# Side-chain swaps in a minibinder for exodeoxyribonuclease 7 small subunit

The target was the exodeoxyribonuclease 7 small subunit from Propionivibrio.

Target sequence: MAKPTSSTPETTPADADIPVADLSFEVALSELERLVRTMEEEQLPLETAIAAYRRGSELLGHCQQLLKEAEHKVQALENGILRDLDAPHGETR

Starting minibinder: SLVEEARERLEAAEEGEDPREVFSEIFELAAESEDDEDAREAFREVFRFARRSPRPYLPFLAFAVFAKEALEGGGNLRLLRLIYEGHRDVASE

The predicted pose of the binder on its target:
């Protein structure tokens, strides 16, 4: 029964099954590095080259979005620290 | 100036030096600078160079080299922010 485990093309890396929007920064960066090496070392057919540019743009945009969000989170934390230093009256219930 | 040094090194990439090494050298110069505006401008120069390159993957490569080296330097959020701003500025031109 073994068979042939669908000897189909090797699986894409597990990360490729995850939408780009769900990748961590480090995973997306690693995927971008891999994509660059493919584009650099292989002569890609036109349709494949276009798909590679789209994926590279998605990965880069995602990395950019994560950096933007990280900056906002640091600013929000600093603002919360400043409010705490102002002696919160806050009686929470 | 940092920007003029970046431009000189980018000419070496056009003359056949490995762009990864050139971008890494420019990253190191920017990382040693205490002037955020100079460092950001150096990143912008690289992204402009990459955008004009006949190798369309070069913008992805430049971003990947910069981001990876900033992470390897201990997750330097200052440098990651400057890289983000440099890319964003060039992309919006």
């Amino acid at each position: 029964m073994a068979k042939p485990t669908s000897s189909t093309p090797e699986t894409t890396p597990a990360d490729a099954d995850i939408p780009v929007a769900d990748l961590s920064f480090e995973v997306a960066l690693s995927e971008l590095e891999r994509l660059v090496r493919t584009m650099e070392e292989e002569q890609l057919p036109l349709e494949t080259a276009i798909a590679a540019y789209r994926r590279g743009s998605e990965l880069l945009g995602h990395c950019q979005q994560l950096l933007k969000e990280a900056e906002h989170k640091v600013q929000a934390l600093e603002n919360g620290i400043l409010r705490d230093l102002d002696a919160p009256h806050g009686e929470t219930r | 100036s940092l920007v003029e040094e970046a431009r000189e090194r980018l000419e070496a990439a056009e003359e056949g030096e490995d762009p990864r090494e050139v971008f890494s050298e420019i990253f190191e110069l920017a990382a040693e600078s205490e002037d955020d505006e100079d460092a950001r401008e150096a990143f912008r120069e690289v992204f402009r160079f990459a955008r004009r390159s006949p190798r369309p993957y070069l913008p992805f490569l430049a971003f990947a080299v910069f981001a990876k080296e900033a992470l390897e330097g201990g997750g330097n959020l200052r440098l990651l922010r400057l890289i983000y701003e440099g890319h964003r500025d060039v992309a919006s031109e």

All structures and binding outcomes here were predicted by computation, and none was measured in an experiment.

## Y57D

On the binder's fourth helix, Y57 lay against target residues V36, M39 and E40. With aspartate in its place, the mutant ranked far worse than the start, which remained the working design. No reliable bound structure emerged. A negative charge was probably unwelcome beside a hydrophobic patch and the already negative E40.

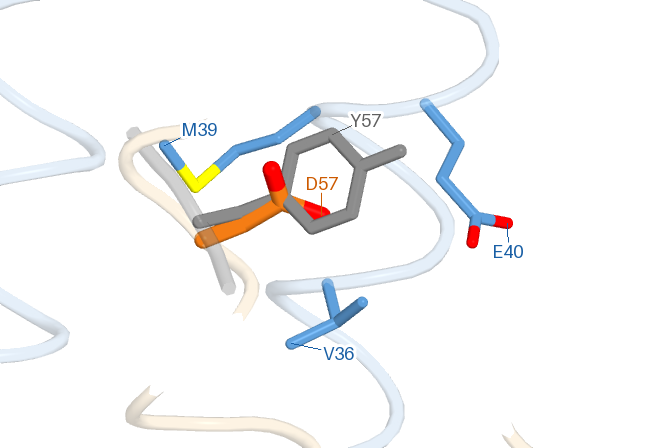
Y57D with target V36, M39 and E40, showing the old side chain in gray, the new one in orange and target residues in blue. Only one of the repeated predictions is pictured each time, with dashes for its possible hydrogen bonds; the text counts only contacts that most of the models share.

## L71E

Farther along that helix, L71, which touched the target's F25, became glutamate. Predicted binding was weaker. The glutamate still reached F25 but sat near the target's E26, and binder F60 and F63 lost contact with target V36 and L29, respectively. Repulsion between the acidic side chains was a likely cause.

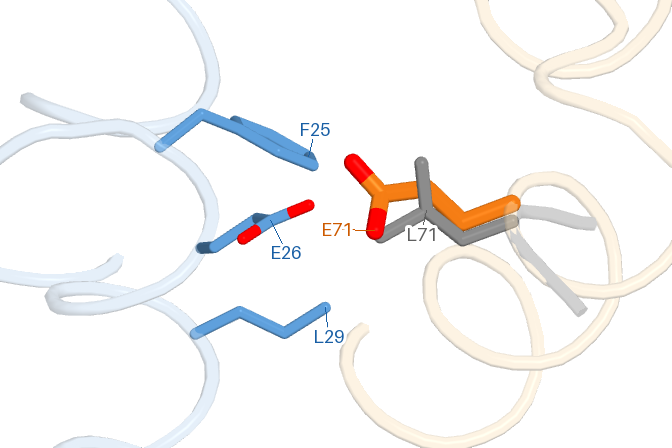
L71E beside target F25, E26 and L29.

## A67K+L80F+R81Q

This mutant changed binder A67, L80 and R81, which met target L29, L67 and E71, respectively. It scored far below the working design and could not be placed on the target with confidence. Lysine or phenylalanine may have crowded a spot suited to something smaller, but no swap could be blamed individually.

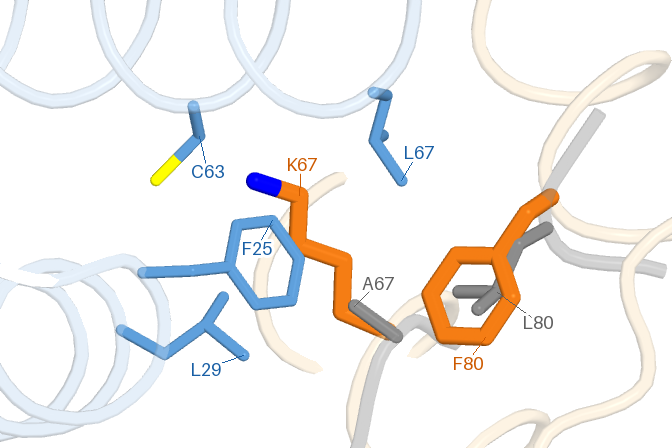
A67K and L80F with target F25, L29, C63 and L67.

## R20L

R20, on the binder's second helix, had mixed surroundings: it formed a salt bridge with target E40 but lay near the positive target R37. Swapping it for leucine made predicted binding much weaker and left the bound arrangement uncertain. Leucine would remove both attraction and repulsion, so the result suggested that the attraction mattered more here.

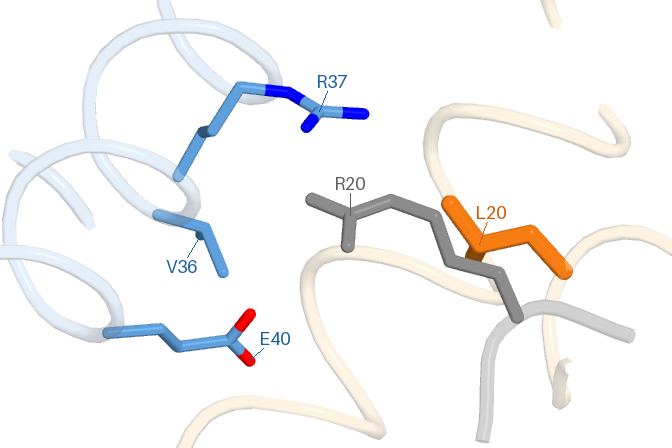
R20L near target V36, R37 and E40.

## Y57F+F60L+K68R

Binder F60 nestled among target L32, V36, M39, Y53, G56, S57 and L60. It was swapped along with Y57, which covered target V36, M39 and E40, and K68, which paired with target E33.

The combination ranked far worse, with no dependable model of the complex. Leucine may have underfilled the space around F60, although the effects of the swaps could not be separated.

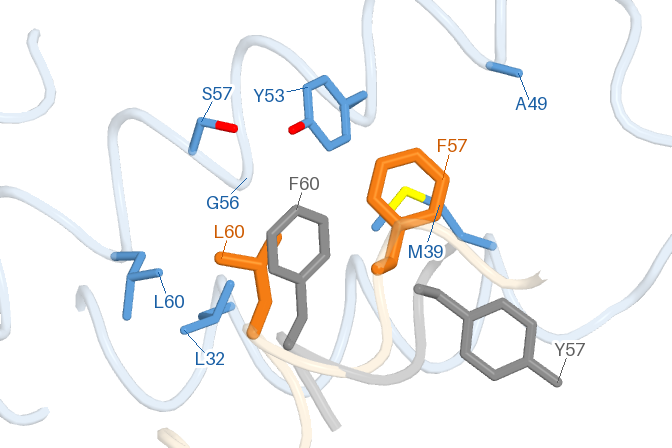
F60L and Y57F with target L32, M39, A49, Y53, G56, S57 and L60.

## F60R

Here F60 alone changed, putting arginine where the ring had met the target's L32, M39, Y53 and their neighbors. The mutant was expected to be a much weaker binder, and its placement was unreliable. Burying a charge costs favorable interactions with water, and this largely nonpolar site probably offered little in return.

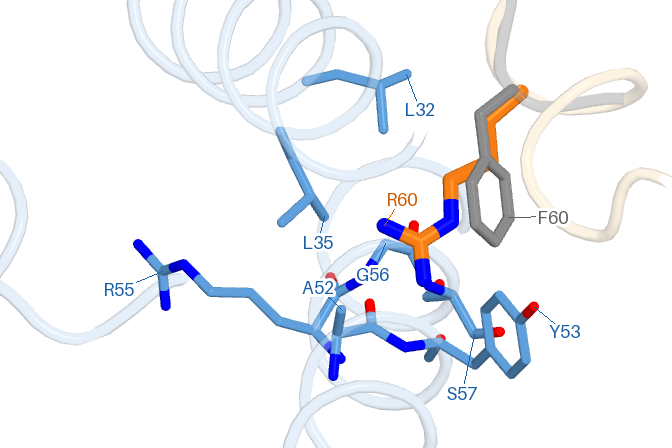
F60R, with the mutant laid onto the earlier design's pose, among target L32, L35, A52, Y53, R55, G56 and S57.

## E28D+A39V+R88E

Binder E28 and A39, on the second and third helices, had no consistent contact with the target, while R88 on the fifth only grazed target Q64. With all three swapped, the mutant scored above the start and became the working design.

D28 and V39 also made no lasting contact, but E88 formed a salt bridge with target K68. Binder R81 gained one with target E71, while binder F63 lost touch with target L67. Reversing the charge near a target lysine was a plausible benefit, though it was not tested alone.

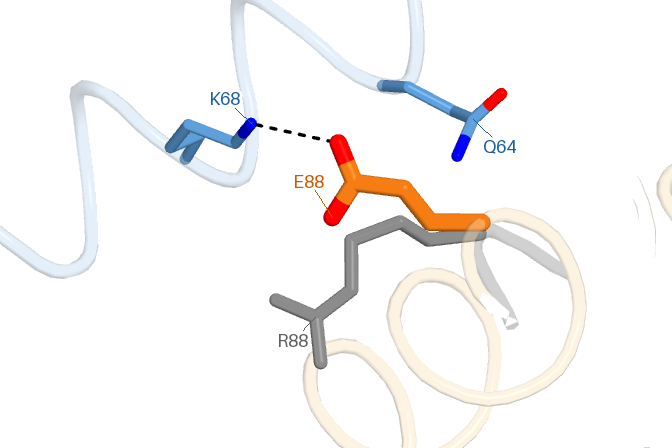
R88E beside target Q64 and K68.

## K68R

The binder's own K68, salt-bridged to target E33, was now changed to arginine by itself. Predicted binding was much stronger, and the swap was carried forward.

R68 kept the bridge to E33, added one to target E26, hydrogen-bonded to target S30 and rested against target L29, which binder F63 no longer touched. Arginine's longer reach and broad charged tip probably let it span partners that lysine could not. This also pointed to the aromatic swaps as the likelier trouble in Y57F+F60L+K68R.

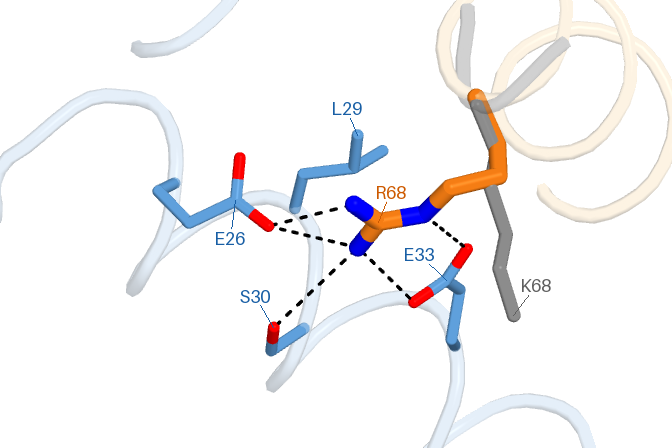
K68R with target E26, L29, S30 and E33.

## Y84R

In the working design, Y84 lay along target Q64, L67 and K68 and hydrogen-bonded to target E71. The arginine mutant ranked better and took over as the working design.

R84 touched the same residues and formed a salt bridge with E71, which apparently outweighed its closeness to the target's positive K68. Meanwhile, binder R81 gave up its own bridge to E71, and binder R20 was no longer near target R37.

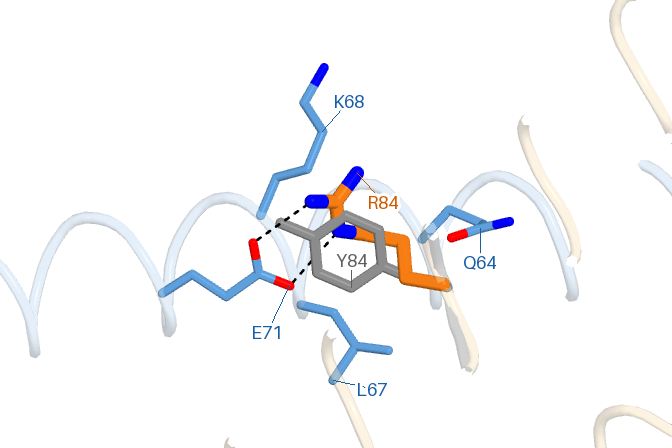
Y84R against target Q64, L67, K68 and E71.

## A67V+L77I+R84H

Binder A67 and L77 touched target L29 and V74, respectively, and were swapped together with the newly installed R84, the partner of target E71. The result scored below the working design.

V67 reached target F25 as well as L29, I77 stayed on V74, and binder F63 picked up target L32 and Q64. H84, however, engaged only Q64. Losing the arginine's reach and salt bridge may have cost more than the added contacts repaid, though the other swaps could have contributed.

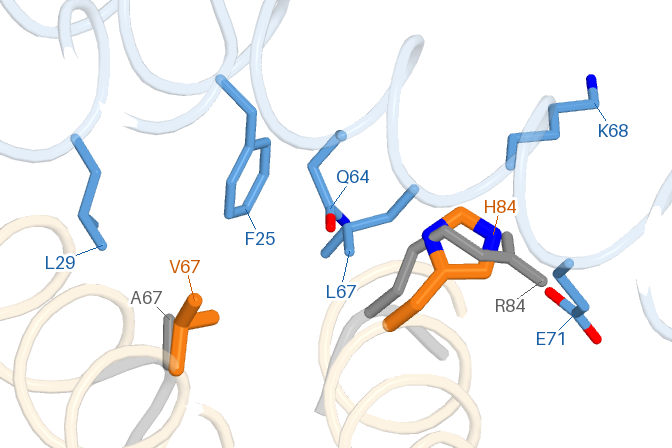
R84H and A67V with target F25, L29, Q64, L67, K68 and E71.

## H87Y

Binder H87 leaned on target L60 and hydrogen-bonded to target Q64. Tyrosine in its place left predicted binding about the same, so histidine stayed. The larger ring touched both residues without the hydrogen bond, suggesting that the bond was either minor or offset by packing.

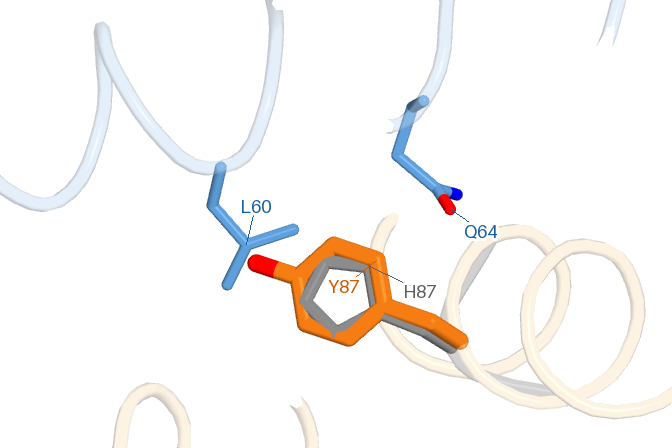
H87Y next to target L60 and Q64.

## E85R

Binder E85, which had no regular partner on the target, became arginine. The mutant ranked level with the working design and was not kept. R85 formed a salt bridge with target E71, and binder R84 was no longer close to the charge of target K68, but binder L77 lost target V74. With R84 already pairing with E71, another positive partner may have added little.

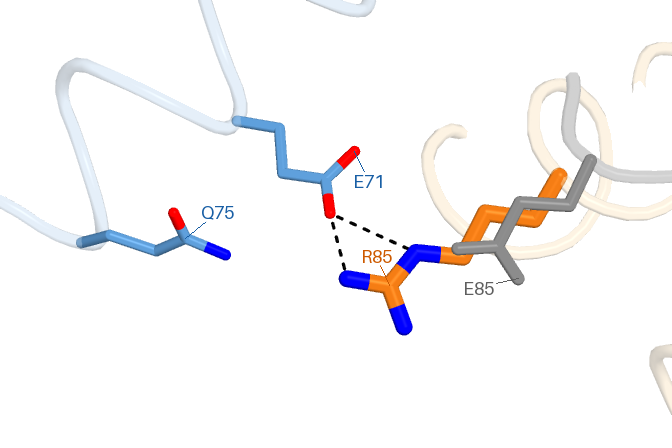
E85R with target E71 and Q75.

## R84I

Isoleucine replaced R84, which stretched across target Q64, L67 and K68 to pair with E71. This mutant was expected to be a weaker binder. I84 preserved contact with Q64, L67 and K68 and removed the like-charge pairing, yet lost E71 entirely. That supported the idea that engaging the target's E71 was much of arginine's value.

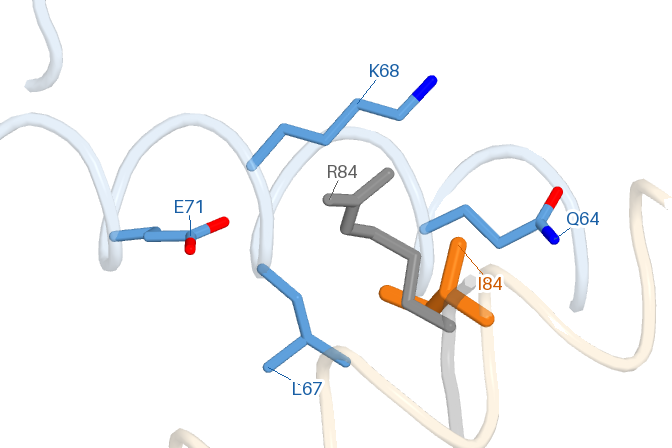
R84I beside target Q64, L67, K68 and E71.

## E88S

By this stage, binder E88 only brushed target Q64 and K68. A swap to serine scored about the same and was set aside. S88 kept a faint contact with Q64, and binder R84 lost its closeness to the charge of target K68. Whatever the glutamate had contributed earlier, it now seemed dispensable.

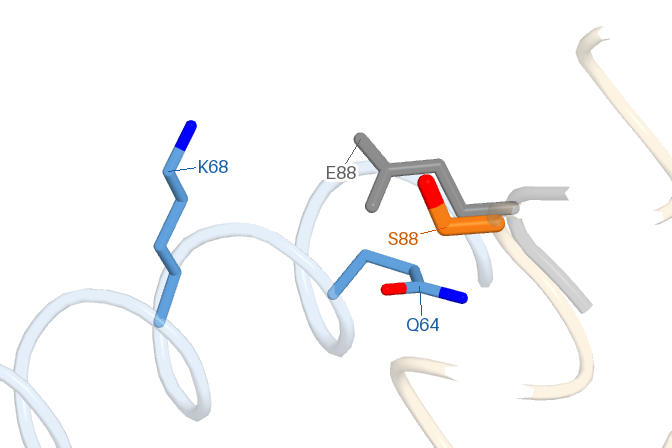
E88S near target Q64 and K68.

## R81M

Binder R81 still rested against target E71, though without a salt bridge, when it was swapped for methionine. Predicted binding hardly moved, and the working design kept arginine. M81 made the same contact, so a long side chain seemed sufficient. Among like-charge pairs, binder E85 came near target E71 while binder R84 and target K68 separated.

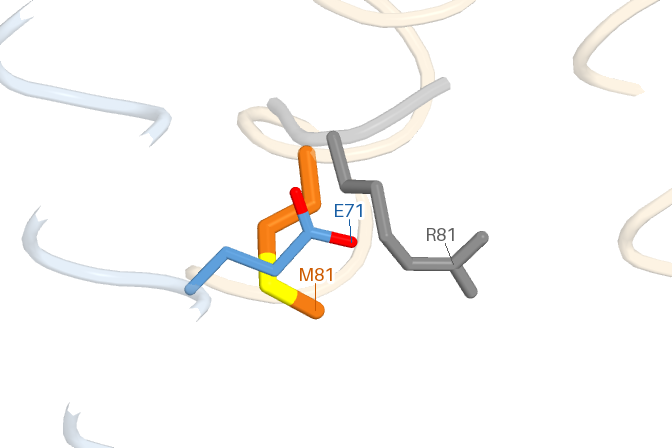
R81M against target E71.

## L71I

L71, the binder's contact with target F25, was changed to its isomer isoleucine. The two designs ranked about equally, and leucine was retained. I71 also met F25, suggesting that this spot was not particular about how a hydrophobic side chain branched.

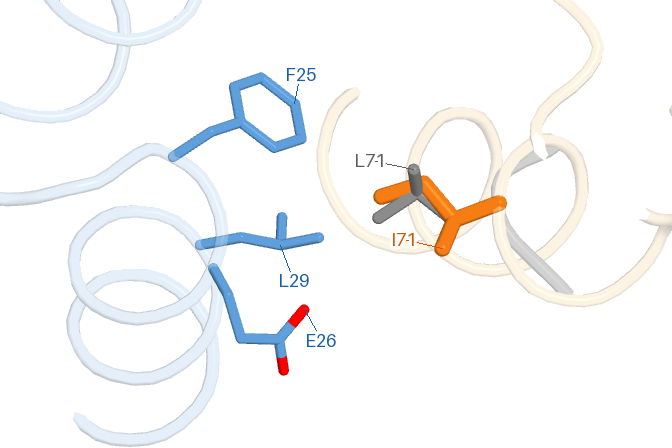
L71I with target F25, E26 and L29.

## Y57A+L71K+E88L

These swaps replaced Y57 over target V36, M39 and E40, L71 against target F25, and E88 at the fringe of target Q64 and K68. The mutant scored on a par with the working design and was not adopted.

A57 kept M39 and E40 but lost V36. Nearby, binder R55 replaced R20 as the salt-bridge partner of E40, and binder P56 reached M39. K71 held on to F25 and paired with target E26, while L88 only skimmed Q64. These gains may have offset the missing ring. The contrast with Y57D and L71E suggested that negative charge had been a particular problem at both positions.

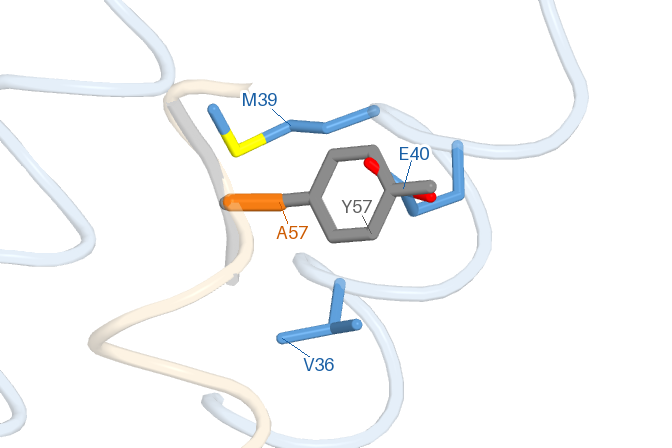
Y57A beside target V36, M39 and E40.

## R68N+R81T+R84W

This mutant replaced three binder arginines: R68, which engaged target E26, L29, S30 and E33; R81, which touched target E71; and R84, which bridged to E71. Predicted binding was far weaker.

N68 kept L29 and hydrogen-bonded to E33, T81 still met E71, and W84 lay along target Q64, L67 and K68. Binder F63 regained target L29, and binder R20 again approached target R37. The lost salt bridges at positions 68 and 84 were the likeliest cause, in line with the single swaps there.

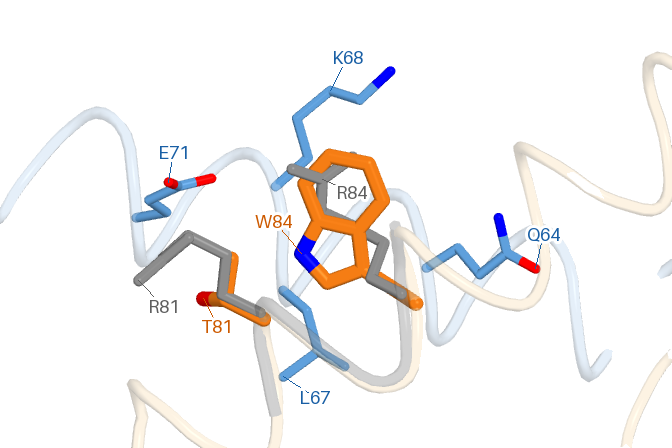
R84W and R81T with target Q64, L67, K68 and E71.

## The final design

The best design was the one reached with Y84R, carrying E28D+A39V+K68R+Y84R+R88E. It was expected to be a much stronger binder than the start.

Final sequence: SLVEEARERLEAAEEGEDPREVFSEIFDLAAESEDDEDVREAFREVFRFARRSPRPYLPFLAFAVFAREALEGGGNLRLLRLIREGHEDVASE

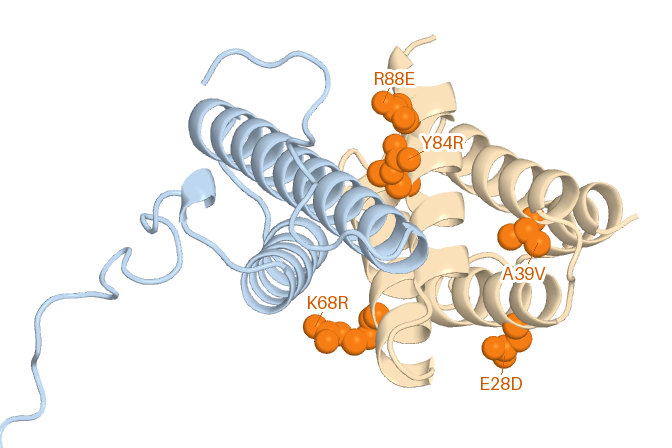
The whole final complex, with the target in pale blue, the binder in pale orange and side chains that differ from the start as orange spheres.

## What this target wants from a binder

The predictions favored a hydrophobic center flanked by well-placed positive charges, mostly on the binder's fourth and fifth helices. Phenylalanine at binder position 60 filled the site around target L32, M39, Y53 and L60. Binder Y57, L61, F63, A67, L71, L77 and L80 extended the nonpolar surface, though most were never tested individually.

Around that center, the predictions favored arginine where it could reach a target glutamate: position 68 for E26 and E33, position 84 for E71, and position 20 for E40. K68R brought the largest predicted gain, whereas an extra arginine at position 85 brought no clear benefit. There was also latitude in the binder for isoleucine at 71, methionine at 81, tyrosine at 87 and serine at 88.

The models argued against acidic side chains at binder positions 57 and 71, a buried charge at 60, and trading the salt-bridging arginines for neutral residues. Shrinking F60 or introducing bulky residues at 67 and 80 also looked risky, but that evidence came only from combined swaps.